# Substitutions in a nanobody directed at a PIN domain protein

The site on the target, a putative nucleic acid-binding protein containing a PIN domain, posed a problem of mixed chemistry. Its helices and adjoining loops placed hydrophobic side chains beside carboxylates and amides, so covering nonpolar surface could also mean taking water away from polar groups. Every statement about structure or binding here rests on computational prediction rather than measurement.

Target sequence: MRVLLDTNVVLDLLLDREPFSELAQAIFLTVESKQIQGFLCPTTLTTLYYLLSKHLNKKQCNQTMENLLALFEISTLTKSVLIDSVRSVGSDFEDSVIYTSAKHTKIDVIVTRDKTGFKNSAIKVMSPQDFLIFMDAN

Starting nanobody: QLQLVESGGGLVQAGGSMRLSCAASRNIRFLTMGWHRQAPGKQRELVAKIFFAIAHYADSVKGRFTISRDNTKNTVYLQMNSLKVEDTAVYYCAAFNVRRKIYYWGQGTQVTVSS

Predicted structure:
Amino acid sequence: MRVLLDTNVVLDLLLDREPFSELAQAIFLTVESKQIQGFLCPTTLTTLYYLLSKHLNKKQCNQTMENLLALFEISTLTKSVLIDSVRSVGSDFEDSVIYTSAKHTKIDVIVTRDKTGFKNSAIKVMSPQDFLIFMDAN
Amino acid sequence: QLQLVESGGGLVQAGGSMRLSCAASRNIRFLTMGWHRQAPGKQRELVAKIFFAIAHYADSVKGRFTISRDNTKNTVYLQMNSLKVEDTAVYYCAAFNVRRKIYYWGQGTQVTVSS
């Protein structure tokens, strides 16, 4: 199963934002154990680096990116993806890019705290809690 | 089963430094690792925790203690500087498995800071 985590799910873990941090860590463990194939959009990595740099030094930020790249596959980001993203912009261009990248990567589930960024998605969209309940049932 | 073994504790004068180590029996790269402490008659309290390279500290130790990890050795460190008598406690290495909602604990190592 091919699962994409949105930026805020990853950020919750990295910045220890309760109550969501423990849910995000549990999902990371499902990727590490190879129960799922985990994906991040390339734009998620650039956004994470920028946001983390407000809390961490360069060495810590670089190490965090290396650890994420060791754990996750990267969803496709091409000119075709960006063209489709521009044409389908809802409320947020970054969300449109993540969604379109997920489509081109044949993602089965997008995990996000805020489903409104993925309204009318052809891809299944789950909260972190709903995703973990789904994994336990299957 | 994850096993954690602490080392590096002992007696140190106030203002001194000490480094604790915690060797893990398995890969800890994607676990939240931490150091907790328990002084006599007190509850066990979090001192520091680390996930990847991102560390969080109790207010009482910020600027004096540094948590770090070496994933190639499956080892977590606590560098303790400017030690105070109030830092006297048994220090425990911990790993938290959030999916199973369980802690794995080491045996503890005594740190005693004399005035």
């Amino acid at each position: 199963m091919r699962v994409l985590l949105d930026t805020n799910v990853v950020l919750d873990l990295l910045l220890d934002r309760e109550p969501f941090s423990e849910l995000a860590q549990a999902i990371f463990l499902t990727v590490e154990s190879k129960q799922i194939q985990g994906f991040l959009c390339p734009t998620t990595l650039t956004t994470l680096y920028y946001l983390l740099s407000k809390h961490l030094n360069k060495k810590q930020c670089n190490q965090t990116m290396e650890n994420l790249l060791a754990l996750f596959e990267i969803s496709t980001l091409t000119k075709s993806v960006l063209i489709d993203s521009v044409r389908s912009v809802g409320s947020d261009f970054e969300d449109s890019v993540i969604y379109t990248s997920a489509k081109h990567t044949k993602i089965d589930v997008i995990v996000t705290r805020d489903k409104t960024g993925f309204k009318n998605s052809a891809i299944k969209v789950m909260s972190p809690q709903d995703f973990l309940i789904f994994m336990d049932a299957n | 089963q994850l096993q954690l073994v602490e080392s590096g504790g002992g007696l140190v004068q106030a203002g001194g430094s000490m480094r604790l180590s915690c060797a893990a029996s398995r890969n800890i790269r994607f676990l939240t690792m931490g150091w907790h402490r328990q002084a006599p008659g007190k509850q066990r309290e979090l001192v520091a925790k680390i996930f990847f390279a991102i560390a969080h500290y109790a207010d009482s130790v910020k600027g004096r203690f540094t948590i770090s990890r070496d994933n190639t050795k499956n080892t977590v460190y606590l560098q303790m500087n400017s030690l105070k008598v109030e830092d006297t406690a048994v220090y425990y290495c911990a790993a938290f498995n959030v999916r199973r909602k369980i802690y794995y604990w080491g045996q503890g190592t005594q740190v005693t800071v004399s005035s």

Residues were numbered sequentially along each chain, not by an antibody scheme, and belong to the nanobody unless identified as the target's. Each candidate was made from, and compared with, the best design so far, called the template.

## The CDR2 tip

Candidate 1 combined p.Phe52Ser and p.Ala53Asn. Phe52 had rested against target Phe28, Asn67 and Leu68, and Ala53 against target Gln60 and Gln63. The pair likely disfavored complex formation, and the template was kept. No reliable binding geometry emerged. Serine may have left the hydrophobic patch uncovered, although its effect could not be separated from that of asparagine.

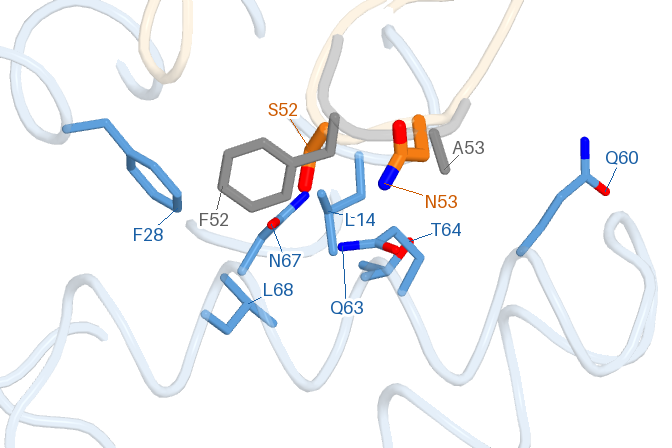
The p.Phe52Ser and p.Ala53Asn variant is laid onto the earlier pose near target Phe28, Gln60 and Leu68, with old side chains gray, new ones orange and target residues blue. Here and below, any dashes link polar atoms that lie close in one sampled model; the text counts only contacts that most of the models share.

Candidate 2 carried p.Phe52Trp and p.Ala53Leu, replacing the same residues beside target Phe28 and Gln60. Relative to the template, predicted binding deteriorated, and neither was retained. The nanobody could not be placed with confidence. Both side chains remained hydrophobic, so their added bulk may have been difficult to accommodate.

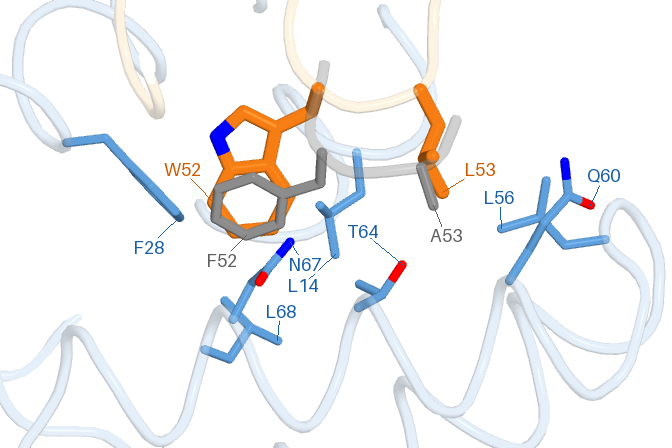
Substitutions p.Phe52Trp and p.Ala53Leu are shown with target Phe28, Leu56, Gln60 and Leu68.

## CDR1 and the surrounding contacts

Candidate 3 paired p.Leu31Tyr in CDR1 with p.Phe96Tyr in CDR3. Leu31 had only grazed target Gln25 and Leu29, while Phe96 lay against target Glu22. Upon these substitutions, the complex was predicted to form about as readily, and the template stood. Tyr31 made no lasting contact, and Tyr96 still met target Glu22. The pose shifted, giving Arg29 a salt bridge to target Glu32 but separating Phe30 from target Leu71 and Phe51 from target Leu13. Gains and losses may have balanced.

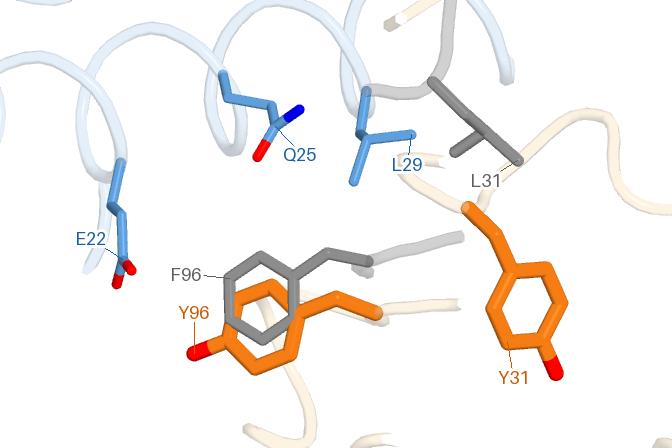
Substitutions p.Phe96Tyr and p.Leu31Tyr are shown with target Glu22, Gln25 and Leu29.

Candidate 4 introduced p.Phe30Met in CDR1 and p.His56Tyr in CDR2. Phe30 had contacted target Glu32 and Leu71, and His56 had leaned on target Asp16. When placed in the template, the pair shifted modelled binding unfavorably and was dropped. The binding orientation became uncertain. Either a flexible chain in place of the Phe30 ring or a larger ring beside the target aspartate could have been responsible.

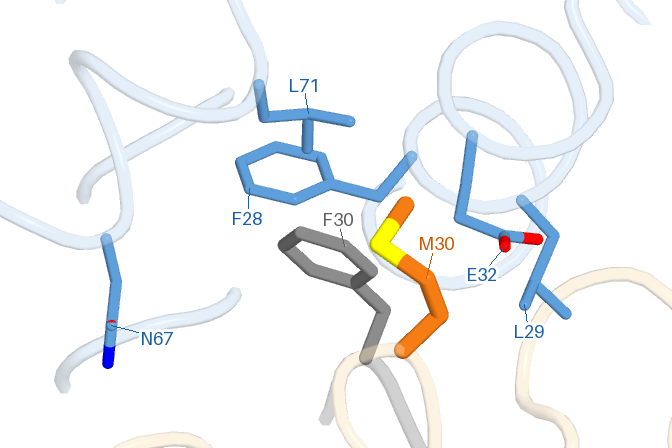
The variant is laid onto the earlier pose, showing p.Phe30Met near target Leu29, Glu32 and Leu71.

Candidate 5 carried p.Arg29Ile and p.Lys101Gln. Arg29 had hydrogen-bonded to target Asn67, and Lys101 in CDR3 had formed a salt bridge with target Glu22. Together they likely disfavored complex formation, so the template was unchanged. No dependable pose was obtained. Removing positive charge may have reduced attraction to this acidic surface, but neither substitution was tested alone.

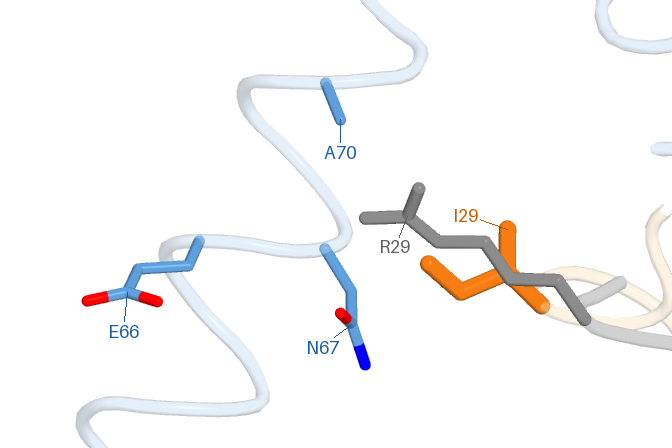
Substitution p.Arg29Ile is shown with target Glu66, Asn67 and Ala70.

## CDR3 opposite target Glu22

Candidate 6 introduced p.Phe96Arg, replacing the ring that lay against target Glu22. Relative to the template, predicted binding improved greatly, and this candidate became the template. Arg96 formed a salt bridge with target Glu22, which Lys101 gave up. Elsewhere, Phe52 reached target Leu14, and the Ala53 backbone hydrogen-bonded to target Gln60. A cation probably compensated the carboxylate for lost water better than a neutral phenylalanine or tyrosine ring could.

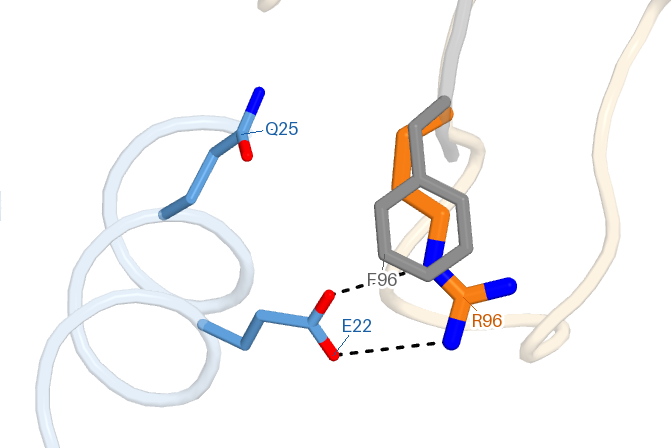
Substitution p.Phe96Arg is shown with target Glu22 and Gln25.

Candidate 7 carried p.Arg96Lys, exchanging the residue now paired with target Glu22. Upon this substitution, the modelled complex formed about as readily, and arginine was kept. Lys96 lay against the same glutamate and preserved the salt bridge, suggesting that positive charge on a long side chain mattered more than the shape of the charged group.

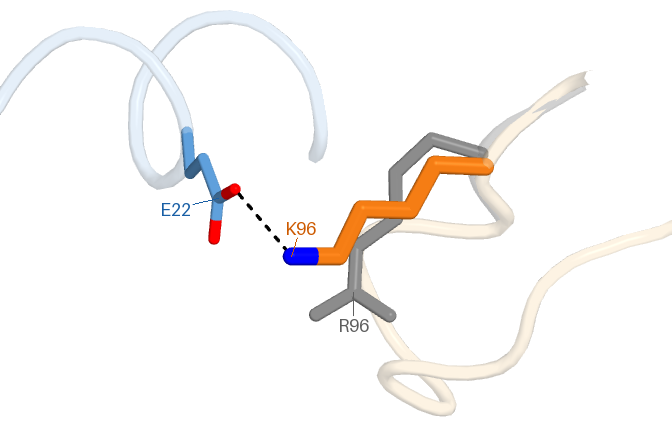
Substitution p.Arg96Lys is shown with target Glu22.

## Position 53 and the target's glutamines

Candidate 8 combined p.Phe30Tyr and p.Ala53Gly. Phe30 had touched target Glu32 and Leu71, while Ala53 met target Gln60 through packing and a backbone hydrogen bond. Placed in the template, they shifted predicted binding unfavorably and were not retained. Tyr30 preserved the ring's contacts, but Gly53 held no stable contact. Arg29 also lost its bond to target Asn67, and Phe51 left target Leu14. Glycine may have loosened CDR2, although a cost from tyrosine was not excluded.

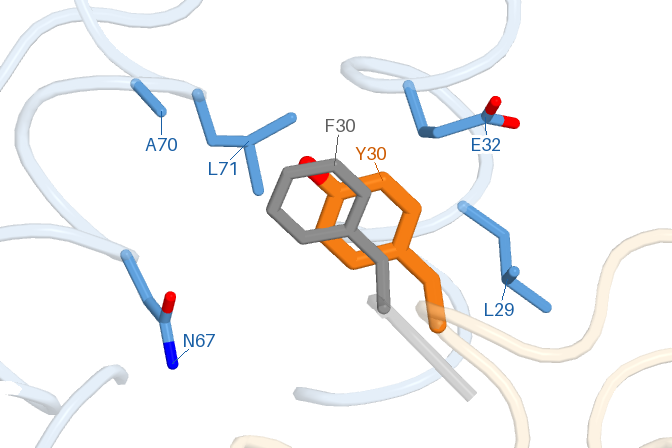
Substitution p.Phe30Tyr is shown with target Glu32, Asn67 and Leu71.

Candidate 9 paired p.Ala53Asp with p.Arg96Tyr, altering the partners of target Gln60 and Glu22, respectively. The pair likely left complex formation about unaffected, and the template stood. Asp53 kept the backbone bond to target Gln60 and contacted target Gln63, whereas Tyr96 only brushed target Glu22 and Gln25. Because the salt bridge disappeared without a net penalty, the two substitutions may have had opposing effects.

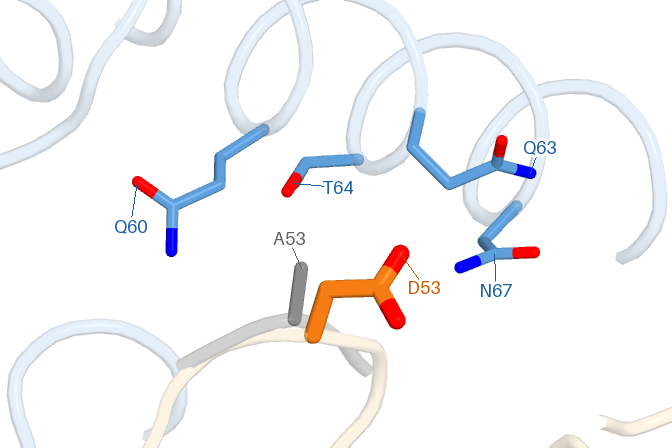
Substitution p.Ala53Asp is shown with target Gln60, Gln63, Thr64 and Asn67.

Candidate 10 carried p.Ala53Asp alone, again replacing the alanine beside target Gln60. Relative to the template, computed binding improved, and the substitution was carried forward. Asp53 lay against target Gln63, but the bond to target Gln60 was absent, so the contacts did not readily explain the gain. Aspartate may simply have suited these polar surroundings. Comparison with candidate 9 implied that p.Arg96Tyr had cancelled this benefit.

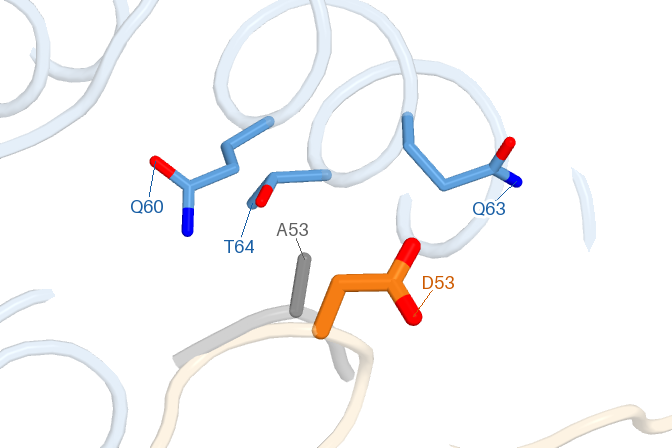
Substitution p.Ala53Asp is shown with target Gln60, Gln63 and Thr64.

## The central helical face and its borders

Candidate 11 introduced p.Phe30Glu and p.Leu31Tyr. Phe30 had contacted target Glu32 and Leu71, and Leu31 had skimmed target Gln25 and Leu29. Upon these substitutions, the complex was expected to form about as readily, and neither was adopted. Glu30 scarcely reached target Leu29, and Tyr31 found no regular partner. In a shifted pose, Arg29 left target Asn67 to pair with target Glu32, and Phe51 gained target Leu29. Phe51 and Phe52 lost target Leu14, whose backbone now hydrogen-bonded to His56. This rearrangement apparently made the Phe30 ring dispensable.

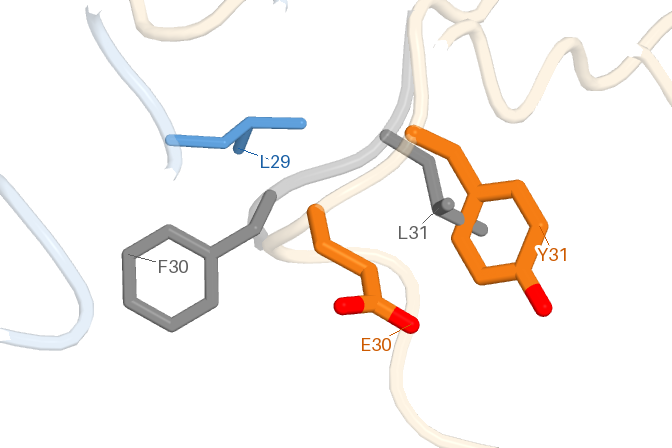
Substitutions p.Phe30Glu and p.Leu31Tyr are shown near target Leu29, with the old binder laid onto the new pose.

Candidate 12 combined p.His56Tyr and p.Val98Arg. His56 had adjoined target Asp16, and Val98 had nestled against target Glu22, Gln25 and Ala26. In the template, the pair shifted predicted binding very unfavorably and was discarded. No credible placement was found. Arginine may have been too large for the valine's niche despite the nearby glutamate. However, p.His56Tyr had also appeared in the unfavorable candidate 4 and could have contributed.

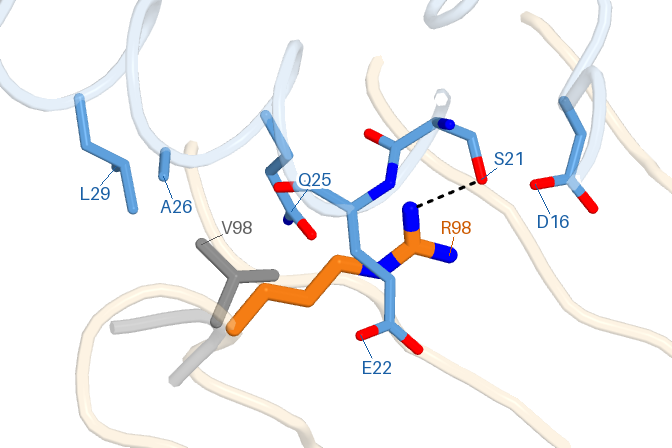
Substitution p.Val98Arg is shown with target Glu22, Gln25 and Ala26.

Candidate 13 carried p.Phe51Met. The Phe51 ring had sat among target Leu13, Leu14, Gln25 and Phe28. The substitution likely disfavored complex formation strongly, and phenylalanine was kept. The complex no longer had a well-defined arrangement. Since methionine is also hydrophobic, this patch seemed to need the broad, rigid surface of a ring.

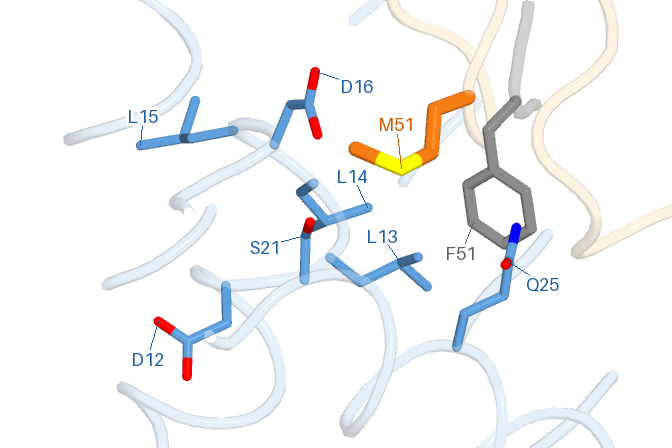
Substitution p.Phe51Met is shown with target Leu13, Leu14 and Gln25.

Candidate 14 paired p.Arg29Ala with p.Phe52Gln. Arg29 had hydrogen-bonded to target Asn67, and Phe52 had covered target Leu14, Phe28, Asn67 and Leu68. Relative to the template, modelled binding deteriorated sharply, and the pair was dropped. Ala29 had no persistent contact, and Gln52 touched target Glu32 in a displaced pose. Phe51 traded target Leu14 for target Leu29, while Phe30 lost target Leu71 and Asp53 lost target Gln63. Loss of the Phe52 ring was a plausible cause, though not an isolated one.

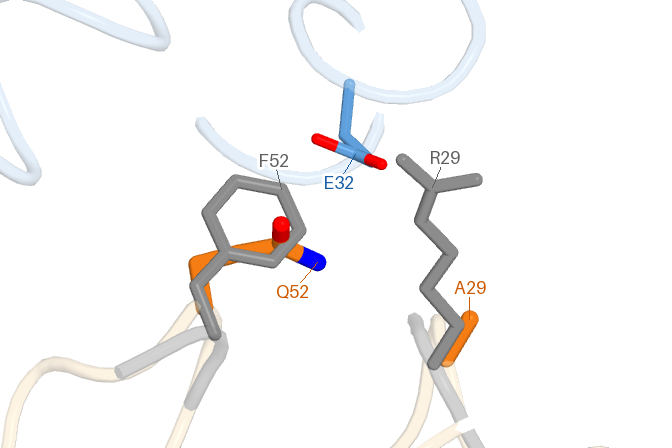
Substitutions p.Phe52Gln and p.Arg29Ala are shown with target Glu32, with the old binder laid onto the new pose.

Candidate 15 paired p.Arg29Ala with p.Phe30Arg. Arg29 had engaged target Asn67, and Phe30 had lain against target Glu32 and Leu71. Upon these substitutions, the complex was predicted to form more readily, and this candidate became the template. Ala29 remained unengaged, while Arg30 rested on target Leu29 and formed a salt bridge with target Glu32. The pose shifted, bringing Phe51, Phe52 and Ile54 onto target Leu29, Glu32 and Leu13, respectively. Both rings left target Leu14, and Phe52 left target Asn67.

Arginine may have suited position 30 by offering both an aliphatic stem and a charged tip. A bridge to target Glu32 was probably not the whole explanation, since Arg29 had made one in candidates 3 and 11 without a net gain. The result also pointed to p.Phe52Gln as the likelier liability in candidate 14.

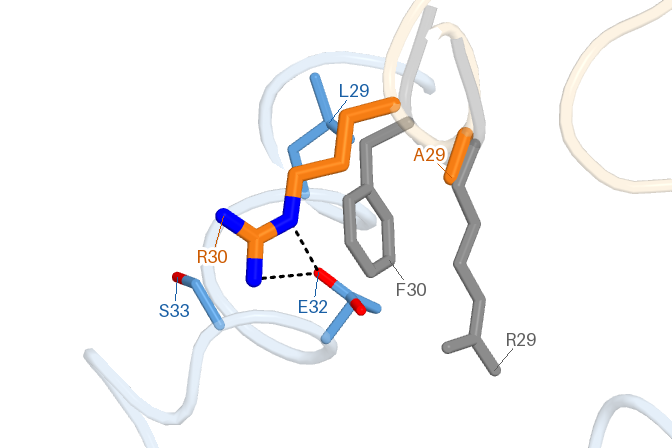
Substitutions p.Phe30Arg and p.Arg29Ala are shown with target Leu29, Glu32 and Ser33, with the old binder laid onto the new pose.

## The acidic stretch from target Asp16 to Glu22

Candidate 16 introduced p.Arg96Gly at the residue paired with target Glu22. When placed in the template, it shifted computed binding very unfavorably, and arginine was kept. Gly96 made no sustained contact, and Phe51 parted from target Phe28. Loss of the salt bridge probably accounted for much of the penalty, perhaps compounded by a more flexible CDR3.

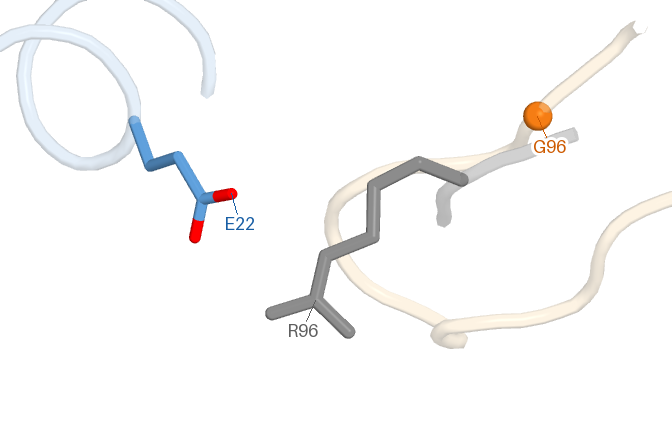
Substitution p.Arg96Gly is shown with target Glu22.

Candidate 17 carried p.Lys49Ser in CDR2, where Lys49 had formed salt bridges with target Asp16 and Glu18. The substitution likely disfavored complex formation to a large degree, and the template stood. No trustworthy pose remained. Serine, short and neutral, presumably could neither reach nor compensate the carboxylates of this target loop.

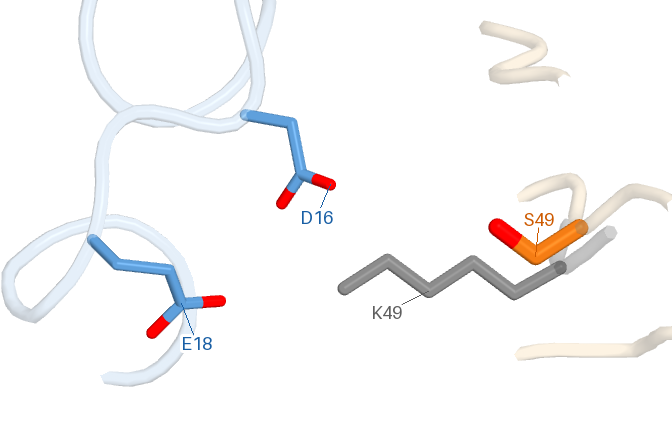
Substitution p.Lys49Ser is shown with target Asp16 and Glu18.

## The interface as a whole

Candidate 15 was the best design overall, with predicted binding far better than that of the starting nanobody and a confidently modelled interface. It carried p.Arg29Ala, p.Phe30Arg, p.Ala53Asp and p.Phe96Arg.

Final sequence: QLQLVESGGGLVQAGGSMRLSCAASRNIARLTMGWHRQAPGKQRELVAKIFFDIAHYADSVKGRFTISRDNTKNTVYLQMNSLKVEDTAVYYCAARNVRRKIYYWGQGTQVTVSS

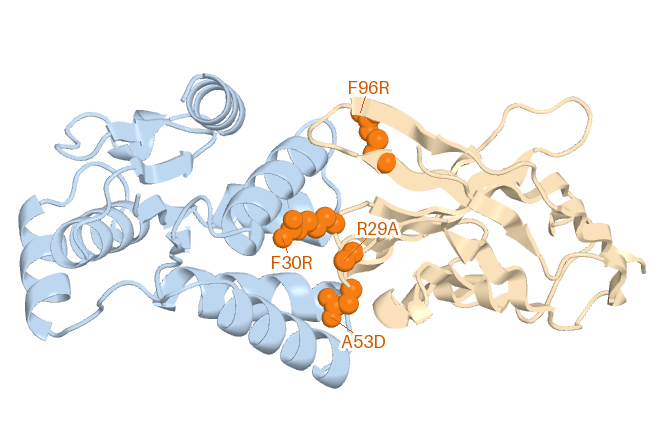
The whole final complex is shown with the target pale blue, the binder pale orange and the side chains that differ from the start as orange spheres.

The predictions favored an aromatic center bordered by well-placed positive charges. Phe51, Phe52 and Ile54 together covered target Leu13, Leu14, Phe28 and Leu29. Around them, Lys49 paired with target Asp16 and Glu18, Arg96 with target Glu22, and Arg30 with target Glu32. Single substitutions gave the firmest support for phenylalanine at 51, lysine at 49, either arginine or lysine at 96, and aspartate over alanine at 53. Thr32 and His56 added hydrogen bonds to target Gln25 and the target Leu14 backbone, respectively, while Val98 and Arg99 lay against target Ala26.

The predictions argued against exchanging the Phe51 ring for a flexible chain, or shortening residue 49 or 96 to a small neutral one. With less certainty, because the substitutions came in pairs, they also disfavored replacing Phe52 with a polar or larger residue, glycine at 53, tyrosine at 56 and arginine at 98. Positive charge was favored where a side chain could reach a target carboxylate while leaving the hydrophobic center well packed.